The target is the UPF0102 protein A2103_01785 from Gammaproteobacteria.

Target sequence: MNAAGRERKTTYVLGREAEQAAYYFLQEQGLKPAEQNYRSPLGEIDLIMVDCDIYVFVEVRFRDESASVSGIETITATKQRRVIKTALHYLQTNRLLHKVRCRFDVIGVERNHNAFKFRWIKNAFMAK

Starting minibinder: DLEAVFRKIRLDDDGLSLASLNPDGTISVIVLPAAGRPPRARRVRPDDPEYARIRRLIDEVDRRQ

Here is the predicted structure of the unmutated complex.
């Protein structure tokens, strides 16, 4: 009940903190890191992790305490296509295409002044 | 799906410290230091010298809500 009237941190600062928190949360859950903030001409991917031999492409969705939208429900088809194309670029560049399994996850991060809440959705969308 | 709540706790002069009590009694800790030091994550067992202190910090956060 104390969100009204408070100064907001910039979206960039809050997004960086949420992304770092998610990155280390996923490592604590057993995923191995591969890349952060991978960029290509086709788009960008927030986190690239490895779960056993599966490459996991992760979209981090930050929701401040005033937002009610779930992480998975805010990812448009256009955004999904850009993430998929960028993942293919990563796999090609690293000579992994057709050699590894992969999946696309979403992790929602909600924060307030006391806590971070994570919601990790495995296989949130599929490449087509 | 997995849901987890990590409380913001104060450990020394580190930047952002996050902790969650796991069902098995261990505590998952994520430390995102300020500039210059690498982030870290670890699981703290009940027999760790720091366990009681971290557990009290978690409880303090929960009492403020």
């Amino acid at each position: 009940m104390n969100a009204a009237g408070r100064e907001r941190k910039t979206t960039y600062v809050l997004g960086r903190e949420a992304e770092q928190a998610a990155y280390y949360f996923l490592q604590e859950q057993g995923l191995k890191p591969a890349e952060q903030n991978y960029r290509s001409p086709l788009g960008e991917i927030d986190l690239i992790m490895v779960d056993c031999d599966i490459y996991v492409f992760v979209e981090v969705r930050f929701r401040d305490e005033s937002a009610s939208v779930s992480g998975i429900e805010t990812i448009t088809a256009t955004k999904q296509r850009r993430v998929i194309k960028t993942a293919l670029h990563y796999l090609q560049t690293n000579r992994l295409l057709h050699k590894v399994r992969c999946r696309f996850d979403v992790i929602g991060v909600e924060r307030n002044h006391n806590a971070f809440k994570f919601r990790w959705i495995k296989n949130a969308f599929m490449a087509k | 799906d997995l849901e987890a709540v990590f409380r913001k706790i104060r450990l020394d002069d580190d930047g952002l410290s996050l902790a969650s009590l796991n069902p098995d009694g261990t505590i998952s800790v994520i430390v995102l230091p300020a500039a210059g030091r690498p982030p870290r994550a670890r699981r703290v067992r009940p027999d760790d010298p720091e366990y009681a202190r971290i557990r009290r910090l978690i409880d303090e956060v929960d009492r403020r809500q």

All structures and binding outcomes here are computed predictions, not measurements.

The first mutant, R43Y, replaces an arginine on the binder's fourth strand that forms a salt bridge with target E28. The verdict is a predicted loss. The tyrosine only grazes E28, and giving up the charge pair is the likely cost. The starting design stays in place.

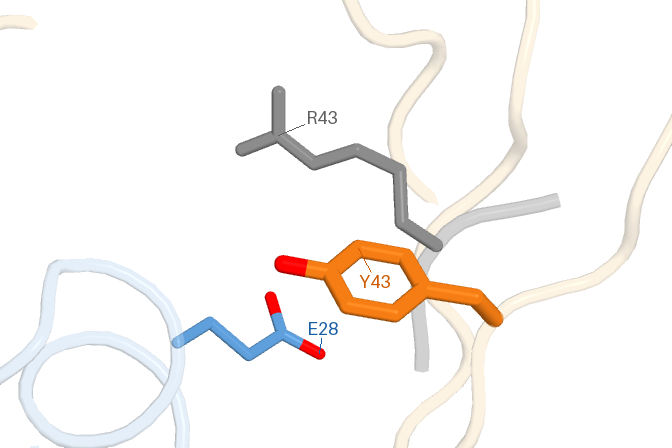
R43Y beside target E28, with the old side chain in gray, the new one in orange and target residues in blue. Dashes in these pictures mark polar contacts in a single prediction; the discussion ignores those that don't recur across predictions.

L32Q changes a third-strand leucine that rests against Q20, A21 and Y24 on a target helix. This mutant is predicted to bind worse than the starting design. The glutamine keeps just a slight contact with Q20, which suggests that an amide is a poor substitute for hydrocarbon against the alanine and the tyrosine ring.

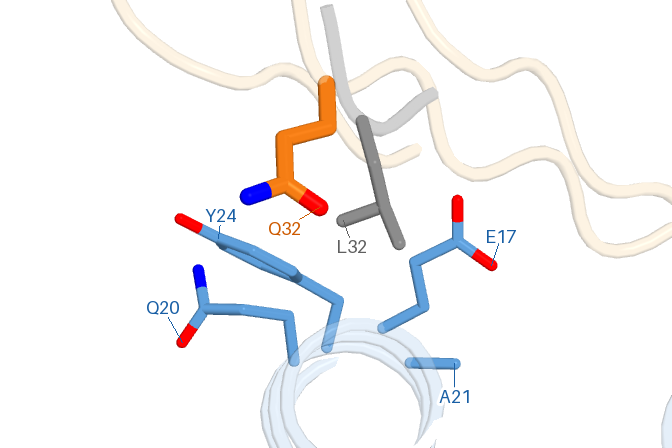
L32Q with target E17, Q20, A21 and Y24.

R55L sits on the binder's helix, where the arginine has no consistent contact with the target. In this mutant, the binder's modelled hold is stronger. The leucine makes no lasting contact either, so the interface does not explain the gain. R55L is carried forward as the best design so far.

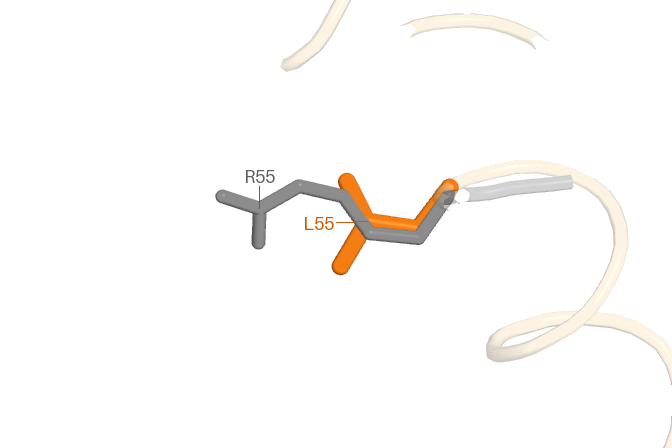
R55L, with no target residue near enough to be drawn.

E3K reverses the charge of a first-strand glutamate that lies against target R119 and forms a salt bridge with it. As a result, predicted affinity falls sharply. The lysine still lies along R119, so an attraction has probably become a repulsion.

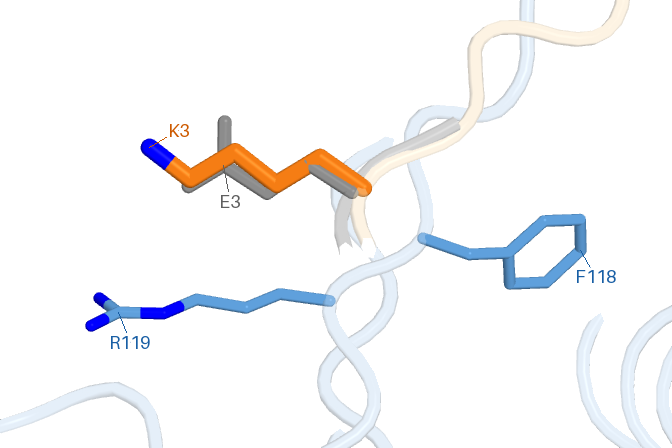
E3K with target F118 and R119.

L2R alters the neighbouring leucine, which touches target F25 and makes a backbone hydrogen bond with target W120. The prediction comes out as a gain. The arginine keeps the backbone bond and trades F25 for packing against W120 and a hydrogen bond to target Q29. Its long stem and polar tip may both be useful here, and L2R joins R55L in the best design so far.

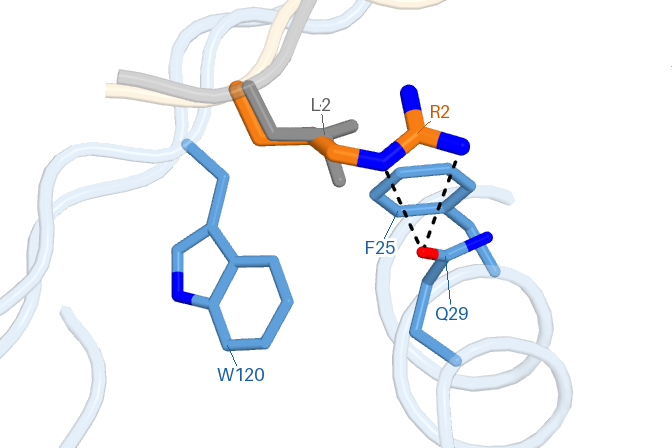
L2R with target F25, Q29 and W120.

K8F/L16E/L32F changes three binder strands. K8 lies along target H113 through F116, near the like charge of R111, and hydrogen bonds to the backbones of N112 and N114. L16 touches target F116, and L32 touches target Q20 and A21. For this mutant, the modelled interface binds worse. F8 loses N112 and H113, E16 leaves F116 for a salt bridge with target K9, and F32 exchanges A21 for target E17. The lost contacts may outweigh the new ones, but no single edit can be blamed.

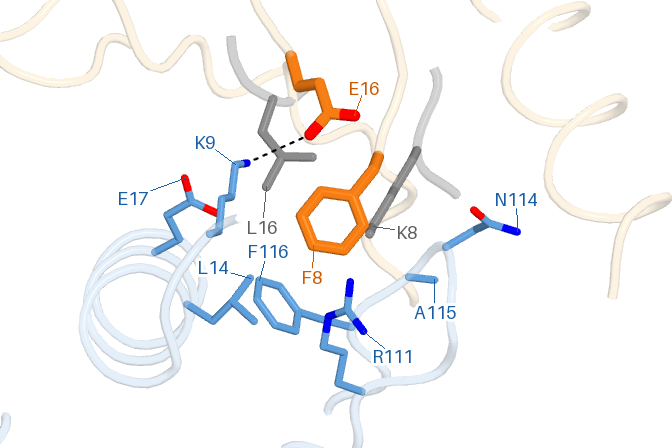
K8F and L16E with target K9, E17, R111, N114, A115 and F116.

In F6K/G15I/P39I, the old F6 sits against target F25 and F118 and pairs its backbone with target F116. Of the two loop residues, G15 has no regular partner and P39 rests on target Y24. The binder's predicted hold is far weaker. No reliable bound arrangement emerges, so new contacts cannot be read. Putting a charge among aromatic rings is one plausible cause, though the edits are not separated.

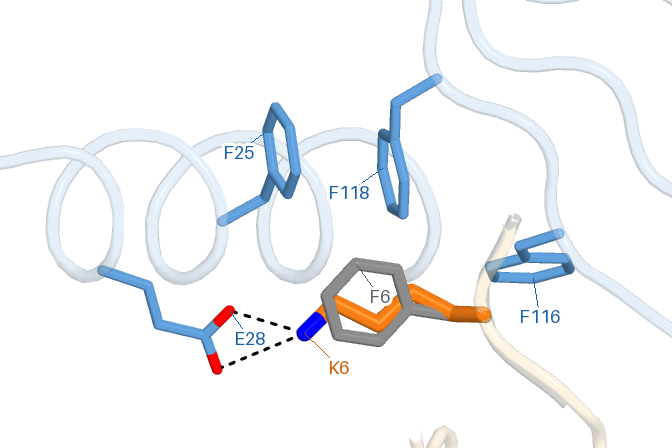
F6K with target F25, E28, F116 and F118.

R2L/D12E/R42Y reverts the arginine that contacts target Q29 and W120. It also changes D12, in a loop with no settled target contact, and R42, which brushes target E28 from the fourth strand. With these edits, predicted affinity increases. L2 now meets both F25 and W120 on the target, E12 and Y42 engage it no more than their predecessors, and binder L32 picks up target Y24. Since arginine beat leucine as a single edit, the reversion cannot simply take the credit. This mutant becomes the best design so far.

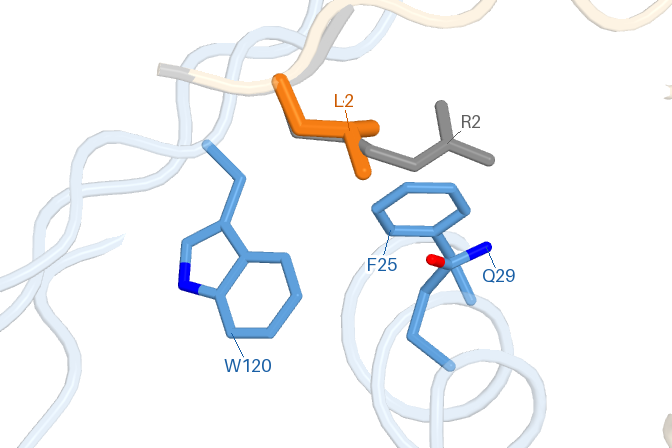
R2L with target F25, Q29 and W120.

K8S/Y42H/R43H replaces the lysine spanning target N112 to F116, the tyrosine grazing target E28 and the arginine paired with that glutamate. The computed verdict is a large loss. S8 contacts only N114, H42 remains marginal, and H43 offers E28 a hydrogen bond in place of a salt bridge. The bridge from binder E3 to target R119 also goes, so several losses probably add up.

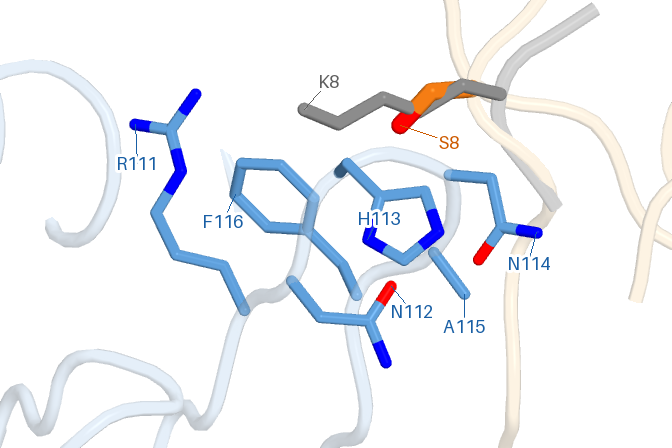
K8S with target R111 through F116.

L2I swaps the leucine against target F25 and W120 for its isomer. The mutant is predicted to bind about the same, and leucine stays. Isoleucine keeps the packing and backbone bond with W120 but lets go of F25, suggesting that F25 is a dispensable partner for this position.

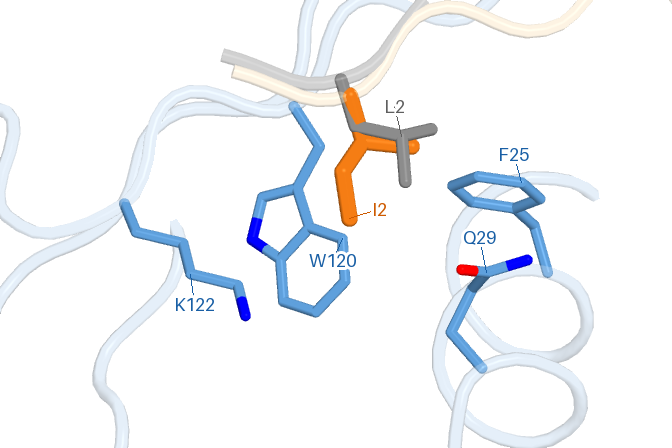
L2I with target F25, Q29, W120 and K122.

P39I, now alone, replaces the loop proline resting on target Y24. The binder's computed hold is much weaker. Isoleucine reaches both Y24 and Q20 on the target, but binder L16, L32 and A41 lose their respective contacts with target E17, Y24 and E28. Proline may set a loop shape that keeps other residues seated. This edit could also account for part of the F6K/G15I/P39I result.

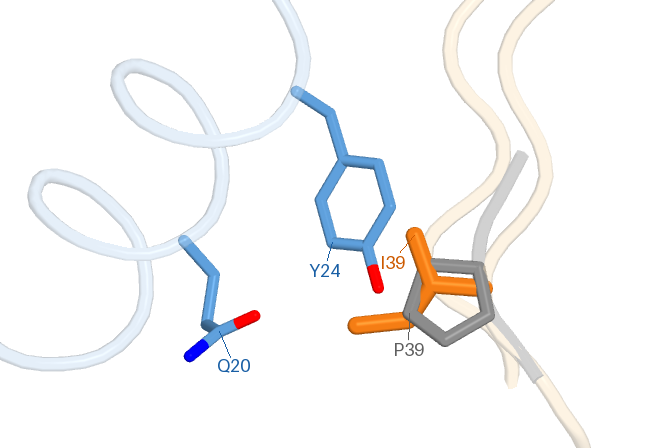
P39I with target Q20 and Y24.

K8T/L16N/R40N changes the lysine along target N112 to F116, the leucine against target E17 and F116, and a fourth-strand arginine that skims target Y24. As a result, expected affinity drops steeply. T8 retains only N114, N16 has no stable partner, and N40 still just skims Y24. Binder L32 also comes off target Q20 and Y24. The shorter polar side chains at 8 and 16 plausibly leave F116 less covered, though their separate effects are unknown.

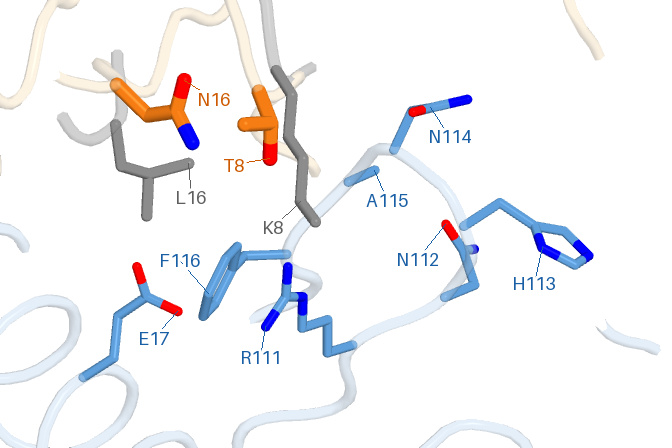
K8T and L16N with target E17 and R111 through F116.

S28T adds a methyl group to a third-strand serine that touches and hydrogen bonds to target E28. The verdict is a modelled loss. Threonine preserves both interactions, while binder D1 loses target I121 and binder L32 loses target Y24. The local contacts do not explain the result, although the branch might shift how the binder sits.

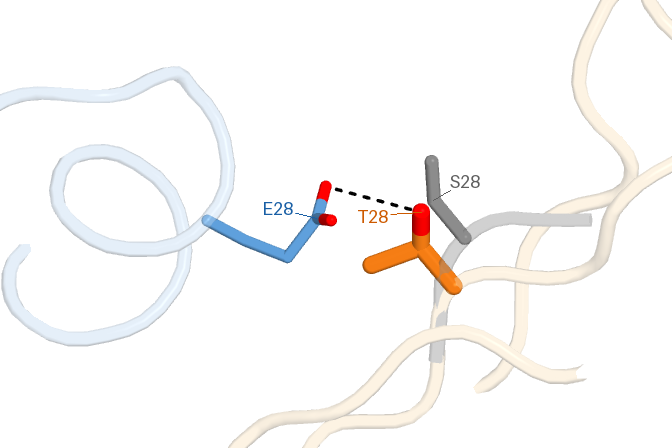
S28T beside target E28.

P39V puts valine in place of the proline on target Y24. For this mutant, predicted binding is far worse. Valine still touches Y24, but binder L32 loses target Q20 and Y24, and binder A41 loses target E28. As with isoleucine, a hydrophobic contact seems insufficient without proline's constraint on the backbone.

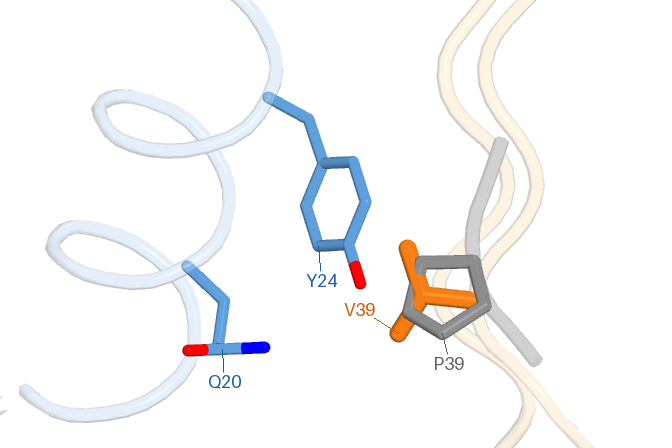
P39V with target Q20 and Y24.

D1E lengthens the binder's first residue, which leans on target I121. The modelled hold is essentially unchanged, and the edit is not kept. Glutamate makes only glancing contact with target W120 and I121, so close packing at this terminus probably matters little.

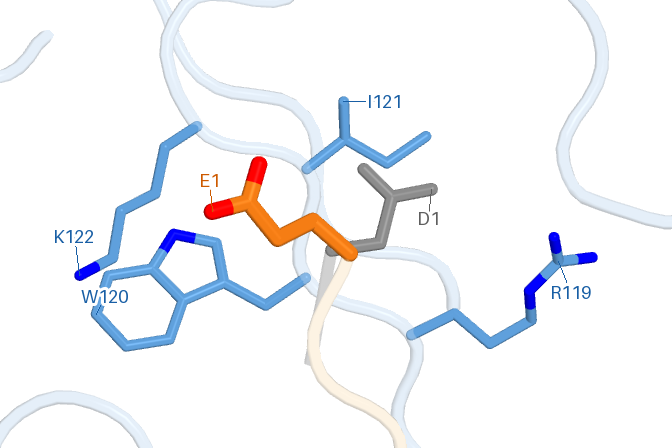
D1E with target R119, W120, I121 and K122.

L16P replaces the second-strand leucine that contacts target E17 and F116. With this edit, computed affinity decreases greatly. Proline keeps E17 but loses F116. Binder K8 also forms a salt bridge with E17 and gives up target N112 and H113. Lost packing on F116 is a likely cost, and proline, lacking a backbone NH, may disturb the strand as well.

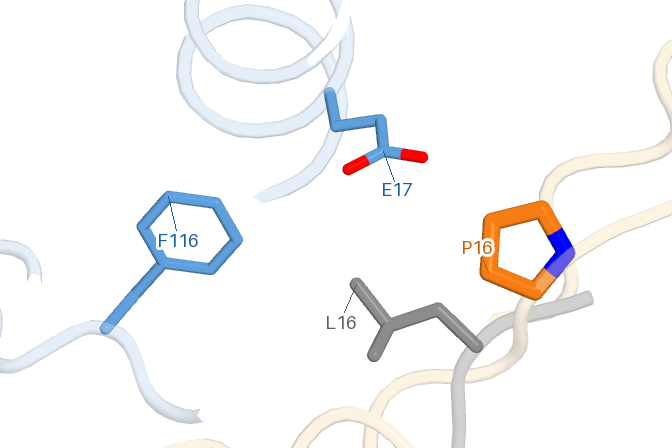
L16P with target E17 and F116.

L18N changes another leucine on that strand, also in contact with target F116. The prediction is a heavy loss. The binder's placement becomes too uncertain to assign contacts. An amide is presumably ill suited to a position where leucine covers an aromatic ring.

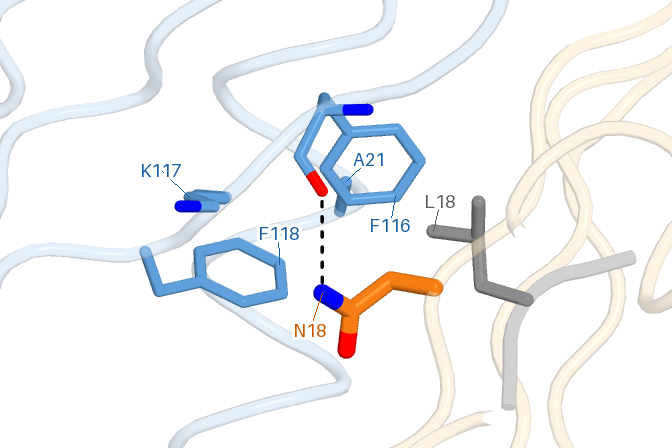
L18N with target A21, F116, K117 and F118.

L18P substitutes proline for the same leucine against target F116. This mutant is expected to bind far worse than the best design so far. Again there is no trustworthy model of the complex. Both replacements remove leucine's nonpolar reach, which may support the binder's own fold as well as the interface.

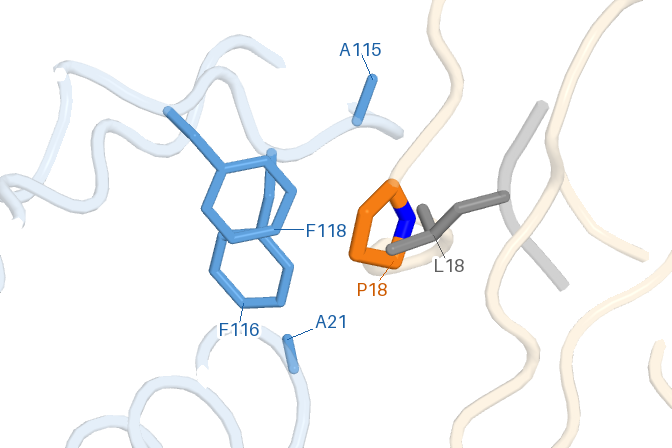
L18P with target A21, A115, F116 and F118.

L2E/K8M/Y42R changes the leucine on target F25 and W120, the lysine along target N112 to F116, and the tyrosine at the edge of target E28. The binder's predicted hold is much weaker. E2 keeps only its backbone bond to W120, M8 loses N112 and H113, and R42 has no persistent contact. Methionine has much of lysine's length but cannot donate its side-chain hydrogen bond, which may matter alongside the lost packing at position 2. The individual contributions remain unresolved.

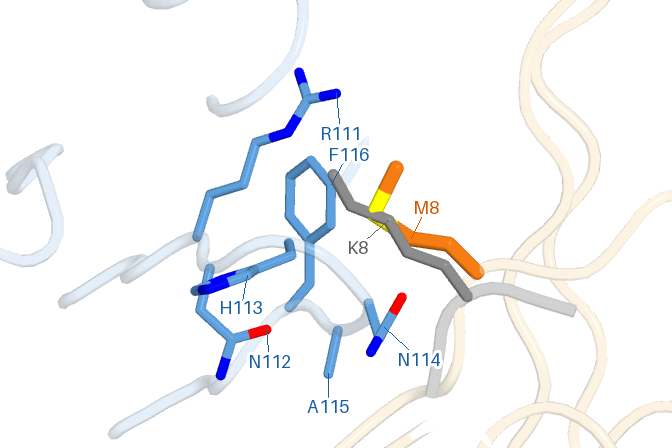
K8M with target R111 through F116.

The best design overall is the one produced by R2L/D12E/R42Y. It differs from the start by D12E/R42Y/R55L and is predicted to bind far better, with a confidently modelled interface. None of those three side chains makes substantial contact with the target, so their benefit has no direct explanation at the interface.

Final sequence: DLEAVFRKIRLEDDGLSLASLNPDGTISVIVLPAAGRPPRAYRVRPDDPEYARILRLIDEVDRRQ

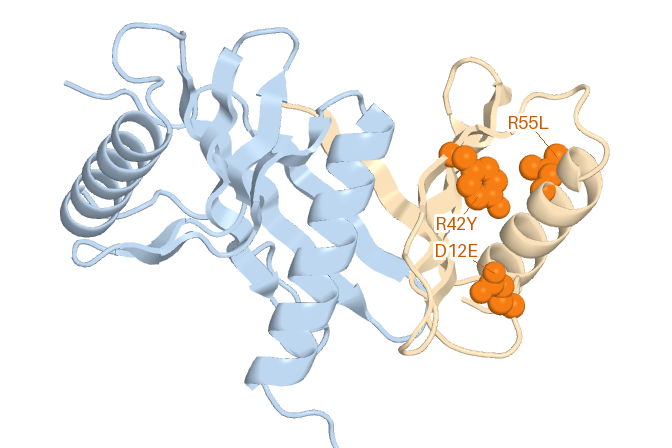
The final complex, with the target in pale blue, the binder in pale orange and side chains that differ from the start as orange spheres.

The predictions favor a binder whose first strand pairs with the target backbone, using positions 2, 4, 6 and 8 against target W120, F118, F116 and N114. Beside that pairing they favor a nonpolar face: binder F6 on target F25 and F118, leucines at 16 and 18 on target F116, and binder I30, L32 and P39 around target Y24. Position 2 accepts leucine, isoleucine or arginine, all of which lie against W120, and position 1 takes either acidic residue.

The preferred polar contacts are a glutamate at 3 facing target R119, and a serine at 28 and an arginine at 43 facing target E28. A lysine at 8 reaching target N112 also appears favored, although it is only ever replaced alongside other edits. The changes to avoid, by these predictions, are a positive charge opposite R119, loss of the salt bridge to E28, threonine at 28, polar residues on the nonpolar face, proline at 16 or 18, and a branched side chain in place of the proline at 39.